Engineer: The target is a YCII-related domain-containing protein from Leptospira: MMKKYLFLSVGFEKPTQEIMQAWGKWFSSIKDRLADSGGHFAIGREVTRKGTIQLPLDLNSITGYIIVNAENMDQAEEIARNCPIITSLKIFEIMSAKG

The starting nanobody, numbered sequentially along the chain, is: QVQLVESGGGSVQAGGSLRLSCAASGVTGYLYEMGWFRQAPGKQREFVAAIYLWFGYTYYADSVKGRFTITRDNAKNTMYLQMDSLKPEDTAVYYCNAEEQKTPDLEEDYWGQGTQVTVSS

Modelled complex:
Amino acid sequence: MMKKYLFLSVGFEKPTQEIMQAWGKWFSSIKDRLADSGGHFAIGREVTRKGTIQLPLDLNSITGYIIVNAENMDQAEEIARNCPIITSLKIFEIMSAKG
Amino acid sequence: QVQLVESGGGSVQAGGSLRLSCAASGVTGYLYEMGWFRQAPGKQREFVAAIYLWFGYTYYADSVKGRFTITRDNAKNTMYLQMDSLKPEDTAVYYCNAEEQKTPDLEEDYWGQGTQVTVSS
Repeated sequence: MMKKYLFLSVGFEKPTQEIMQAWGKWFSSIKDRLADSGGHFAIGREVTRKGTIQLPLDLNSITGYIIVNAENMDQAEEIARNCPIITSLKIFEIMSAKG
Repeated sequence: QVQLVESGGGSVQAGGSLRLSCAASGVTGYLYEMGWFRQAPGKQREFVAAIYLWFGYTYYADSVKGRFTITRDNAKNTMYLQMDSLKPEDTAVYYCNAEEQKTPDLEEDYWGQGTQVTVSS
């Protein structure tokens, strides 16, 4: 049974042509698994009970998202293995509604 | 293969605006960059603007900065060029360009047929 996994890219460096091409190669290698190729984030804010915080754009920031189809977390991790990450790639299983 | 179809060209007076569109079809790999080039009579084709699709970064030739804006429709493989404050020097045939990563080891680059932009003084 296929499940959806959210990938959150972590880390920002101003992209070079080399970095962007490496991401293109990775996307092409996993195209059949993509549910949503997602995108890079622009500005971010965090709304809390005490107020709103401007999110930074640095090496520890969440910088983009992708959604893939995979049978389990091990397969999702396999899909992520060659991603040309800056800092890391966080992987979350998206819980589905019960059938 | 990828086909690029431009539209939106035409004639305007100096100071006017036009919006070009470029629709991509037949994509089997991953389009990572789209852009615009132009060629005036008797001149070499020159770069105008580009956008990197997942990253969203845009680049412009110095001659068009502040006047032209490249954007894309996130739901479609369609790119736009908003051209404001047009000058007679912007008169050219405008070509859409796209770069496809077809497989991890194969890149291909595609061109549209071009659309004429004429700016009269």

Analyst: All structures and effects on binding discussed here come from prediction, not from laboratory measurement.

Engineer: What do Glu33→Ala in the binder's CDR1 and Gln101→Phe in CDR3 do?

Analyst: The pair is computed to be favorable and becomes the template, the design to beat. Position 33 has no steady contact either way. Phe101 keeps glutamine's contacts with the target's helical Gly24 and Lys25, adds Gln21, and hydrogen-bonds to Ser28 through its backbone. A flat ring may cover that helix well, though neither substitution is tested alone.

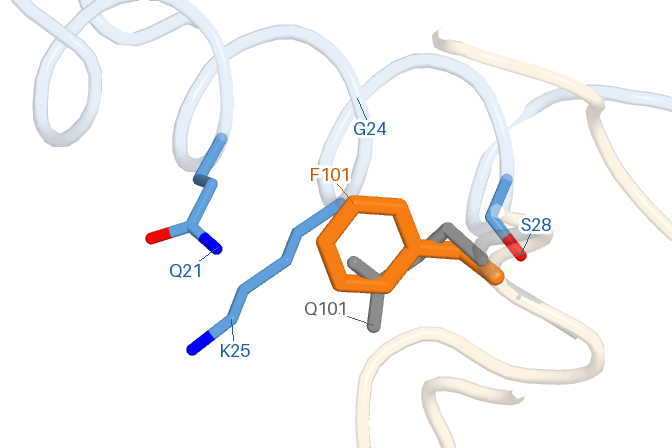
Gln101→Phe beside target Gln21, Gly24, Lys25 and Ser28, with old side chains gray, new ones orange and the target blue. Each close-up shows one of several predicted models, with close polar atoms joined by dashes; the text follows the consensus of the predictions, so the two can differ.

Engineer: How about Tyr52→Gln, Phe55→Lys and Tyr57→Thr in CDR2?

Analyst: Predicted affinity decreases sharply, and the binder cannot be placed reliably. The original rings covered the target's Pro15, Met20, Trp23 and His40. Polar replacements probably suit this largely nonpolar patch poorly.

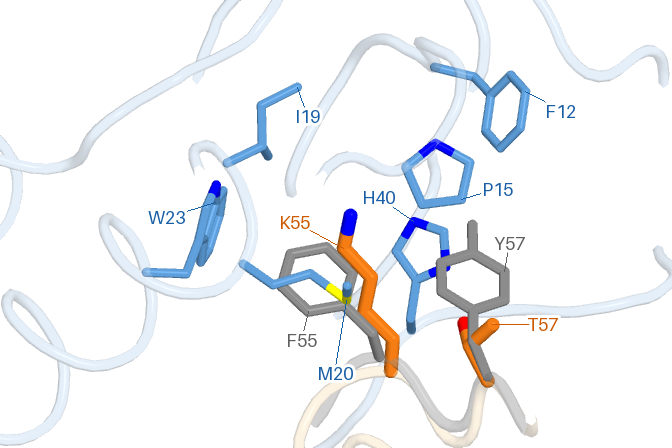
Phe55→Lys and Tyr57→Thr overlaid on the template's pose, near target Pro15, Met20, Trp23 and His40.

Engineer: And Trp54→His alone, also in CDR2?

Analyst: It is computed to be strongly unfavorable. Tryptophan lies among the target's Trp23, Phe27, Gly38, Gly39, His40, Gly64 and Ile66. Histidine keeps a hydrogen bond to the Ser37 backbone but loses Trp23, His40, Gly64 and the bond to Tyr65's backbone. It seems too small and polar for this pocket.

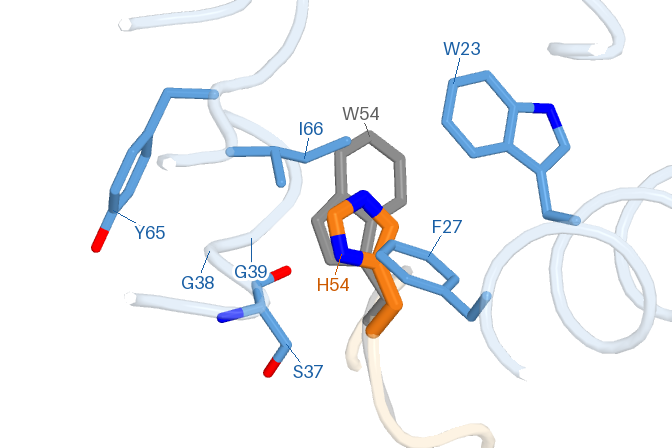
Trp54→His among target Trp23, Phe27, Ser37, Tyr65 and Ile66.

Engineer: What happens with Tyr30→Leu in CDR1 plus Phe101→Leu?

Analyst: Predicted affinity decreases greatly, with no dependable binding arrangement. Both rings lay along the target helix and touched Gly24. Glycine has no side chain, leaving a surface that flat rings may cover better than branched leucines.

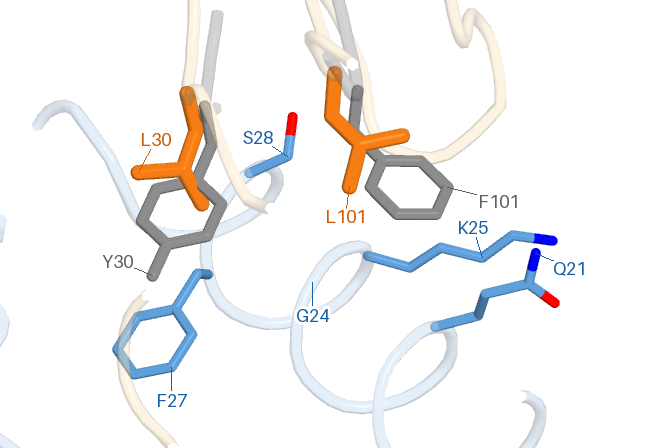
Tyr30→Leu and Phe101→Leu near target Gln21, Gly24, Phe27 and Ser28.

Engineer: Next are Trp54→Tyr and, in CDR3, Glu99→Leu and Asp109→Ser.

Analyst: Predicted affinity increases, and all three enter the template. Tyr54 retains most of the pocket contacts and the backbone pairing with the target's His40, and hydrogen-bonds to the backbones of Gly39 and Tyr65. The binder's Tyr32 also reaches target Gly24. Positions 99 and 109 make no steady contact, but removing their negative charges could still contribute.

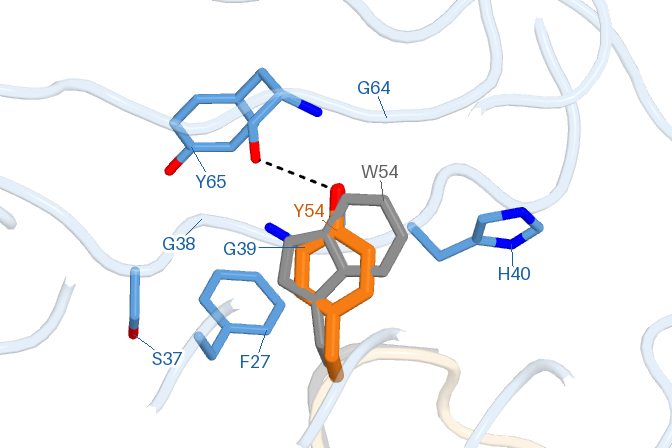
Trp54→Tyr among target Phe27, Gly39, His40 and Tyr65.

Engineer: What about Phe55→Thr, with Pro104→Ile and Asp105→Ser in CDR3?

Analyst: They are computed to be highly unfavorable, leaving the binder's position uncertain. Phe55 covered the target's Pro15, Met20, Trp23 and His40, Pro104 met Lys25, Ser28 and Ser29, and Asp105 grazed Lys25. Losing either the ring's bulk or proline's rigidity could matter.

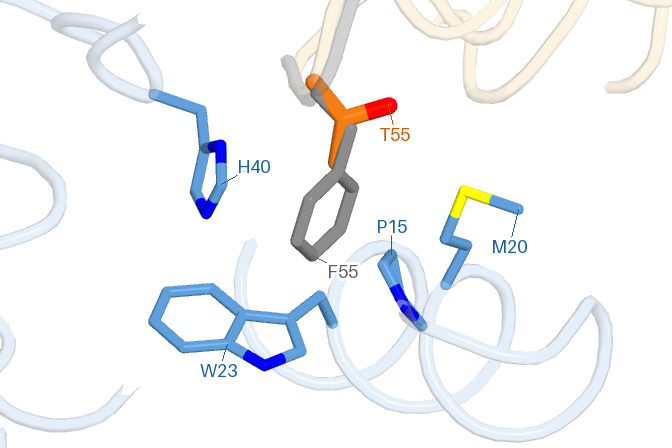
Phe55→Thr overlaid on the template's pose, beside target Pro15, Met20, Trp23 and His40.

Engineer: How do Tyr30→Phe and Phe101→Ile fare?

Analyst: Predicted affinity decreases steeply. Phe30 keeps tyrosine's contacts with the target's Gly24, Phe27 and Ser28, whereas Ile101 loses Gln21 and the backbone bond to Ser28. The binder's Tyr32 also leaves Gly24. That points toward position 101, without ruling out a role for Tyr30's hydroxyl.

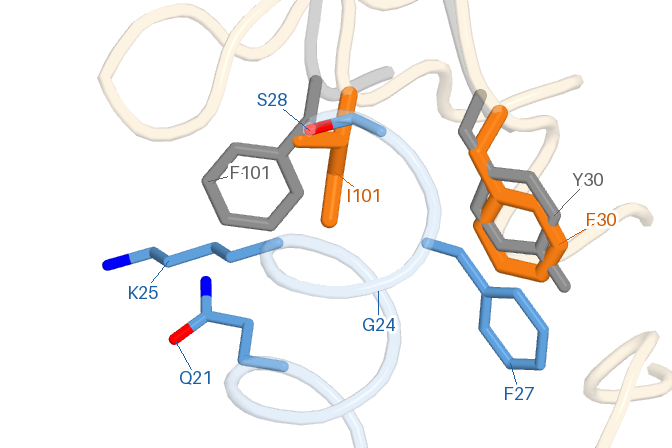
Tyr30→Phe and Phe101→Ile beside target Gln21, Gly24, Phe27 and Ser28.

Engineer: And Phe55→Gln with Tyr57→Thr?

Analyst: This combination is computed to be very unfavorable. Thr57 still meets the target's Pro15 and adds Met20, but Gln55 keeps only His40. The binder's Tyr54 shifts from target Phe27, Gly38 and Gly39 toward Ile19 and Met20, suggesting that Phe55 helps seat its neighbor.

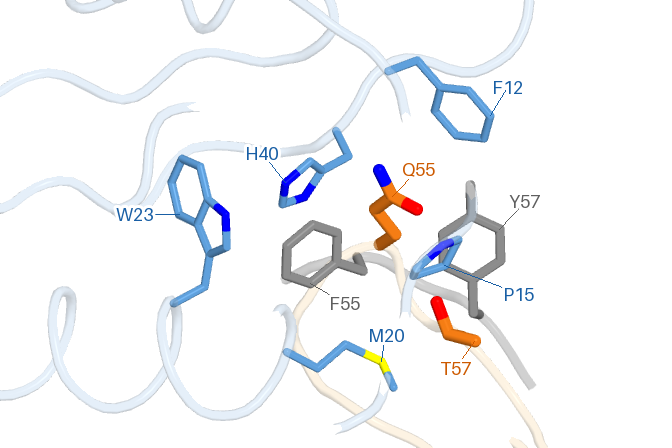
Phe55→Gln and Tyr57→Thr near target Pro15, Met20, Trp23 and His40.

Engineer: What does Ala33→Lys do?

Analyst: Predicted affinity increases, so lysine is carried forward. Alanine had no steady contact, while the longer lysine brushes the target's Gln17, and the binder's Tyr52 gains a hydrogen bond to that residue. The benefit may be partly indirect, since lysine's own contact is marginal.

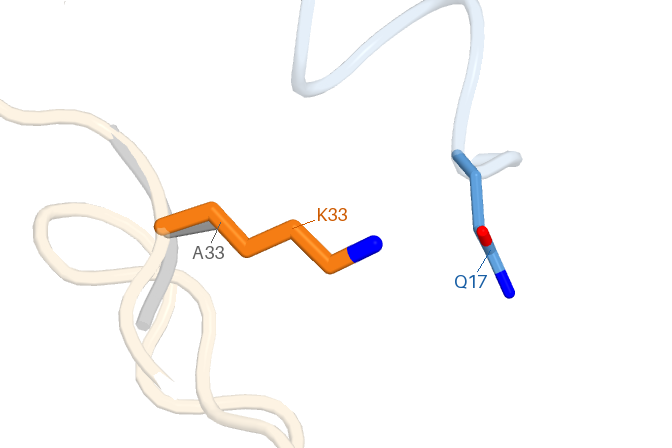
Ala33→Lys near target Gln17.

Engineer: What about Phe55→Ile by itself?

Analyst: It is computed to be unfavorable. Isoleucine keeps the target's Met20, Trp23 and His40 but misses Pro15. The binder also loses hydrogen bonds from Tyr52 to target Gln17 and from Tyr54 to Gly39. Nonpolar character alone seems insufficient without the ring's reach.

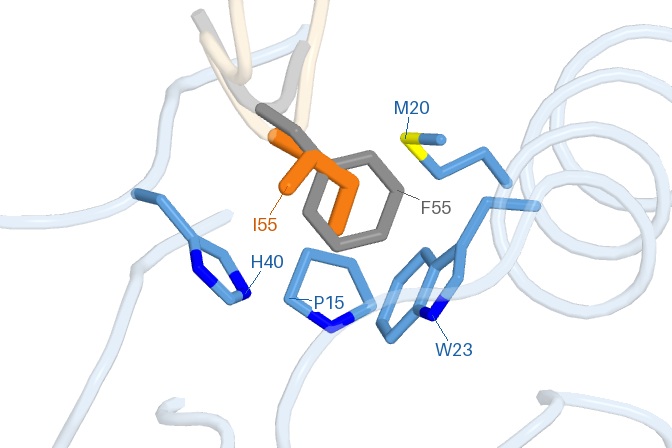
Phe55→Ile beside target Pro15, Met20, Trp23 and His40.

Engineer: The next trial combines Gly29→Asp in CDR1 with Tyr52→Arg and Tyr54→Ile.

Analyst: Predicted affinity decreases drastically, and no trustworthy pose emerges. Gly29 only skimmed the target's Lys31, but Tyr52 engaged Gln17 and Met20, and Tyr54 occupied the pocket. Isoleucine's side chain cannot hydrogen-bond there, which is one plausible cause.

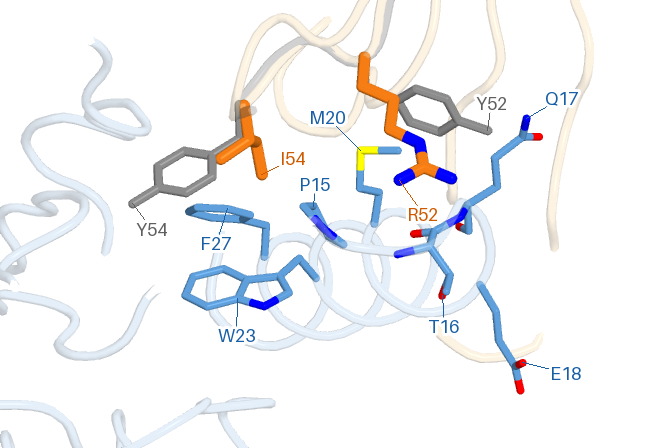
Tyr52→Arg and Tyr54→Ile overlaid on the template's pose, near target Gln17, Met20, Trp23 and Phe27.

Engineer: And Gly29→Lys, Tyr30→Asn and Tyr32→Arg, all in CDR1?

Analyst: The set is computed to be strongly unfavorable. Lys29 finds no steady partner, Asn30 trades the target's Gly24, Phe27 and Ser28 for Lys31, and Arg32 loses Gln21 and hardly reaches Gly24. Without its rings, the loop appears to lose its hold on the helix.

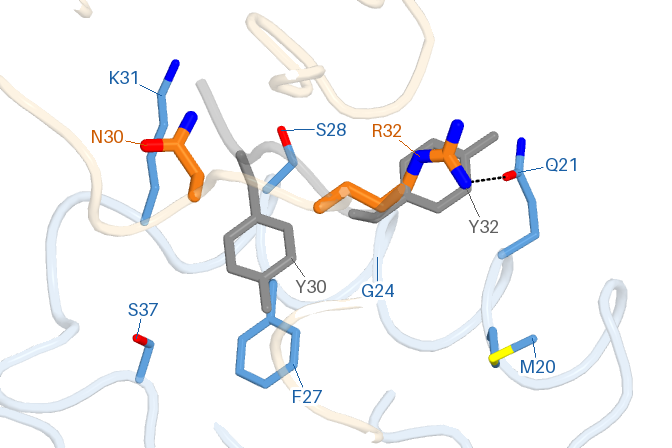
Tyr30→Asn and Tyr32→Arg near target Gln21, Gly24, Phe27, Ser28 and Lys31.

Engineer: How about Leu53→Val in CDR2 and Leu106→Glu in CDR3?

Analyst: These are computed to be favorable, and both join the template. Neither position touches the target steadily before or after, so the contacts do not explain the gain.

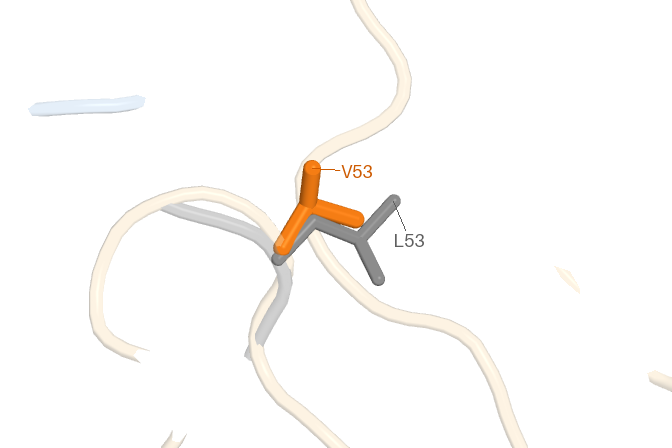
Leu53→Val, with no target residue close enough to be drawn.

Engineer: What comes of Tyr32→Ile, Phe55→Tyr and, in CDR3, Thr103→Arg?

Analyst: Predicted affinity decreases greatly. Ile32 still meets the target's Gln21 and Gly24, Tyr55 keeps phenylalanine's contacts and adds a hydrogen bond to Trp23, and position 103 still grazes Ser28. The binder's Glu107 loses its hydrogen bond to target Gln21, but that hardly explains so large a drop.

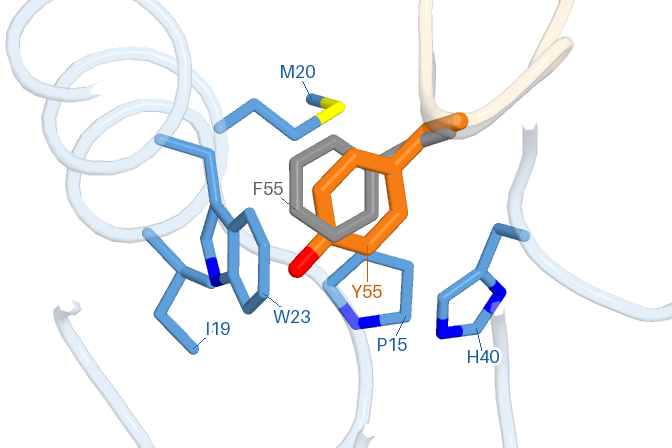
Phe55→Tyr beside target Pro15, Met20, Trp23 and His40.

Engineer: And Tyr30→Leu with Glu107→Gln in CDR3?

Analyst: The pair is computed to be highly unfavorable. Gln107 preserves the hydrogen bond to the target's Gln21, but Leu30 loses Gly24, and the binder's Tyr54 parts from target Trp23 and His40. A change on the helix may therefore disturb the pocket too, although the lost charge could also matter.

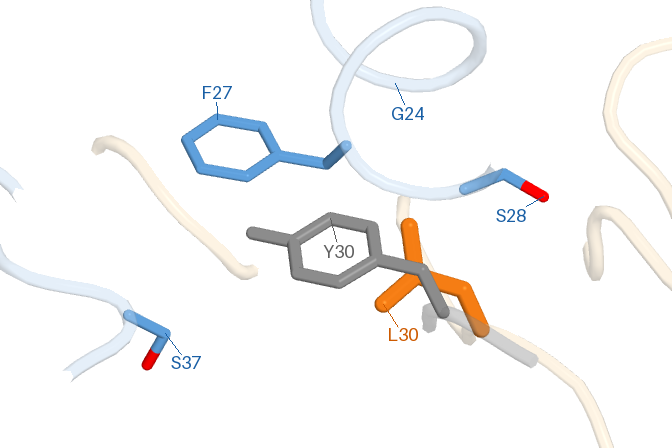
Tyr30→Leu beside target Gly24, Phe27 and Ser28.

Engineer: What about Tyr30→Gln and Tyr52→His?

Analyst: Predicted affinity decreases sharply. Gln30 keeps the target's Phe27 and Ser28 but loses Gly24, and His52 keeps Met20 but loses Gln17. The binder's Lys33 gains a hydrogen bond to Gln17, apparently too little to replace the tyrosines' broad coverage.

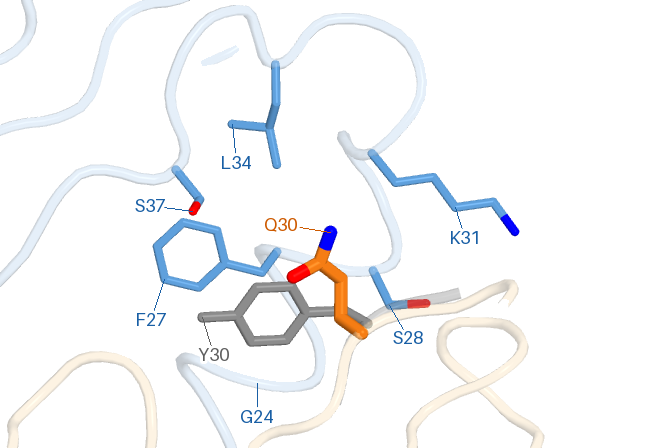
Tyr30→Gln near target Gly24, Phe27 and Ser28.

Engineer: How do Phe101→Glu and Thr103→Ser do?

Analyst: They are computed to be unfavorable. Glu101 still touches the target's Gly24 and Lys25 and now hydrogen-bonds to Gln21, while Ser103 adds a backbone bond to Ser28. These polar gains probably fail to repay the loss of the ring and the cost of taking a charge out of water.

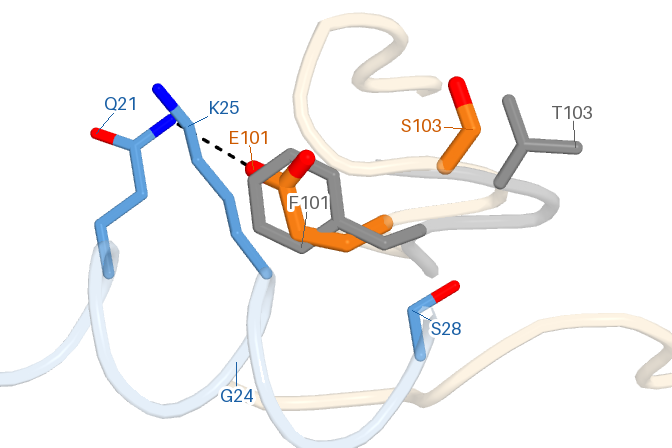
Phe101→Glu and Thr103→Ser beside target Gln21, Gly24, Lys25 and Ser28.

Engineer: And Tyr32→Arg with Pro104→Glu?

Analyst: Predicted affinity decreases steeply. Glu104 keeps the target's Ser29 and adds Lys25, but Arg32 gives up Gln21 and Gly24, and the binder's Glu107 loses its bond to Gln21. Any attraction to Lys25 seems outweighed by lost helix coverage or a looser loop.

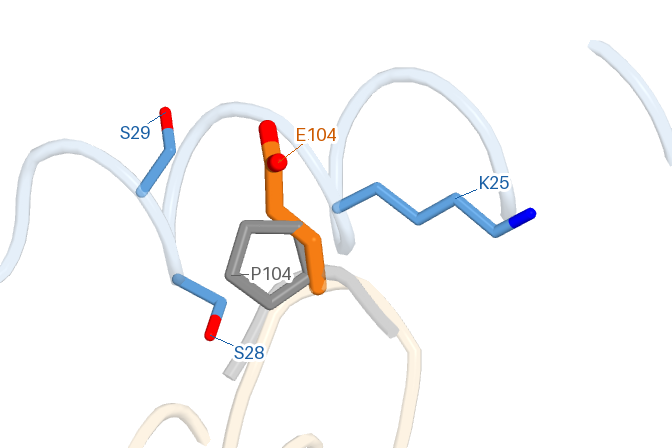
Pro104→Glu near target Lys25, Ser28 and Ser29.

Engineer: Which design is best overall?

Analyst: The template carrying Glu33→Lys, Leu53→Val, Trp54→Tyr, Glu99→Leu, Gln101→Phe, Leu106→Glu and Asp109→Ser. Its predicted affinity is far above the starting design's, and its interface is modelled with confidence. Its sequence is: QVQLVESGGGSVQAGGSLRLSCAASGVTGYLYKMGWFRQAPGKQREFVAAIYVYFGYTYYADSVKGRFTITRDNAKNTMYLQMDSLKPEDTAVYYCNALEFKTPDEEESYWGQGTQVTVSS

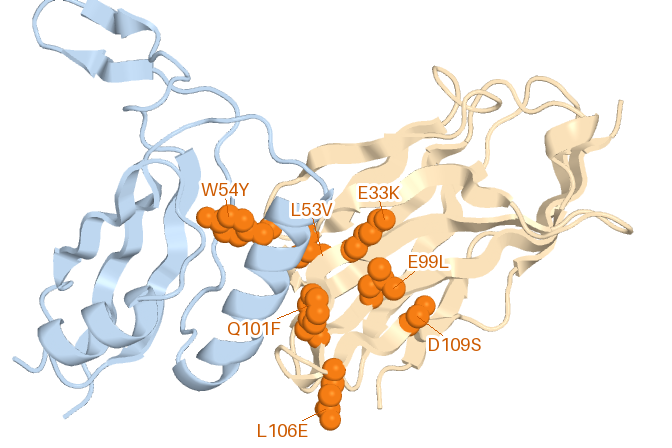
The final complex, with the target pale blue, the binder pale orange and side chains that differ from the start as orange spheres.

Engineer: What does this target want from a binder?

Analyst: The predictions favor an aromatic surface. Binder position 54 needs a large ring that can hydrogen-bond, tyrosine or tryptophan, between the target's Trp23, Phe27, Ile66 and the loop from Ser37 to His40. Phenylalanine suits position 55, spanning target Pro15, Met20, Trp23 and His40, while the binder's Tyr52, Tyr57 and Tyr59 surround Met20.

The binder's Tyr30, Tyr32 and Phe101 cover the target helix around Gly24. At the edges, the predictions favor binder Lys33 near target Gln17, and the best design retains Pro104 against Ser29 and Glu107 bonded to Gln21.

They disfavor histidine at 54 and isoleucine at 55, each tested alone. Evidence from combined substitutions also argues against replacing the interface rings with branched, small polar or charged side chains, even when new hydrogen bonds appear.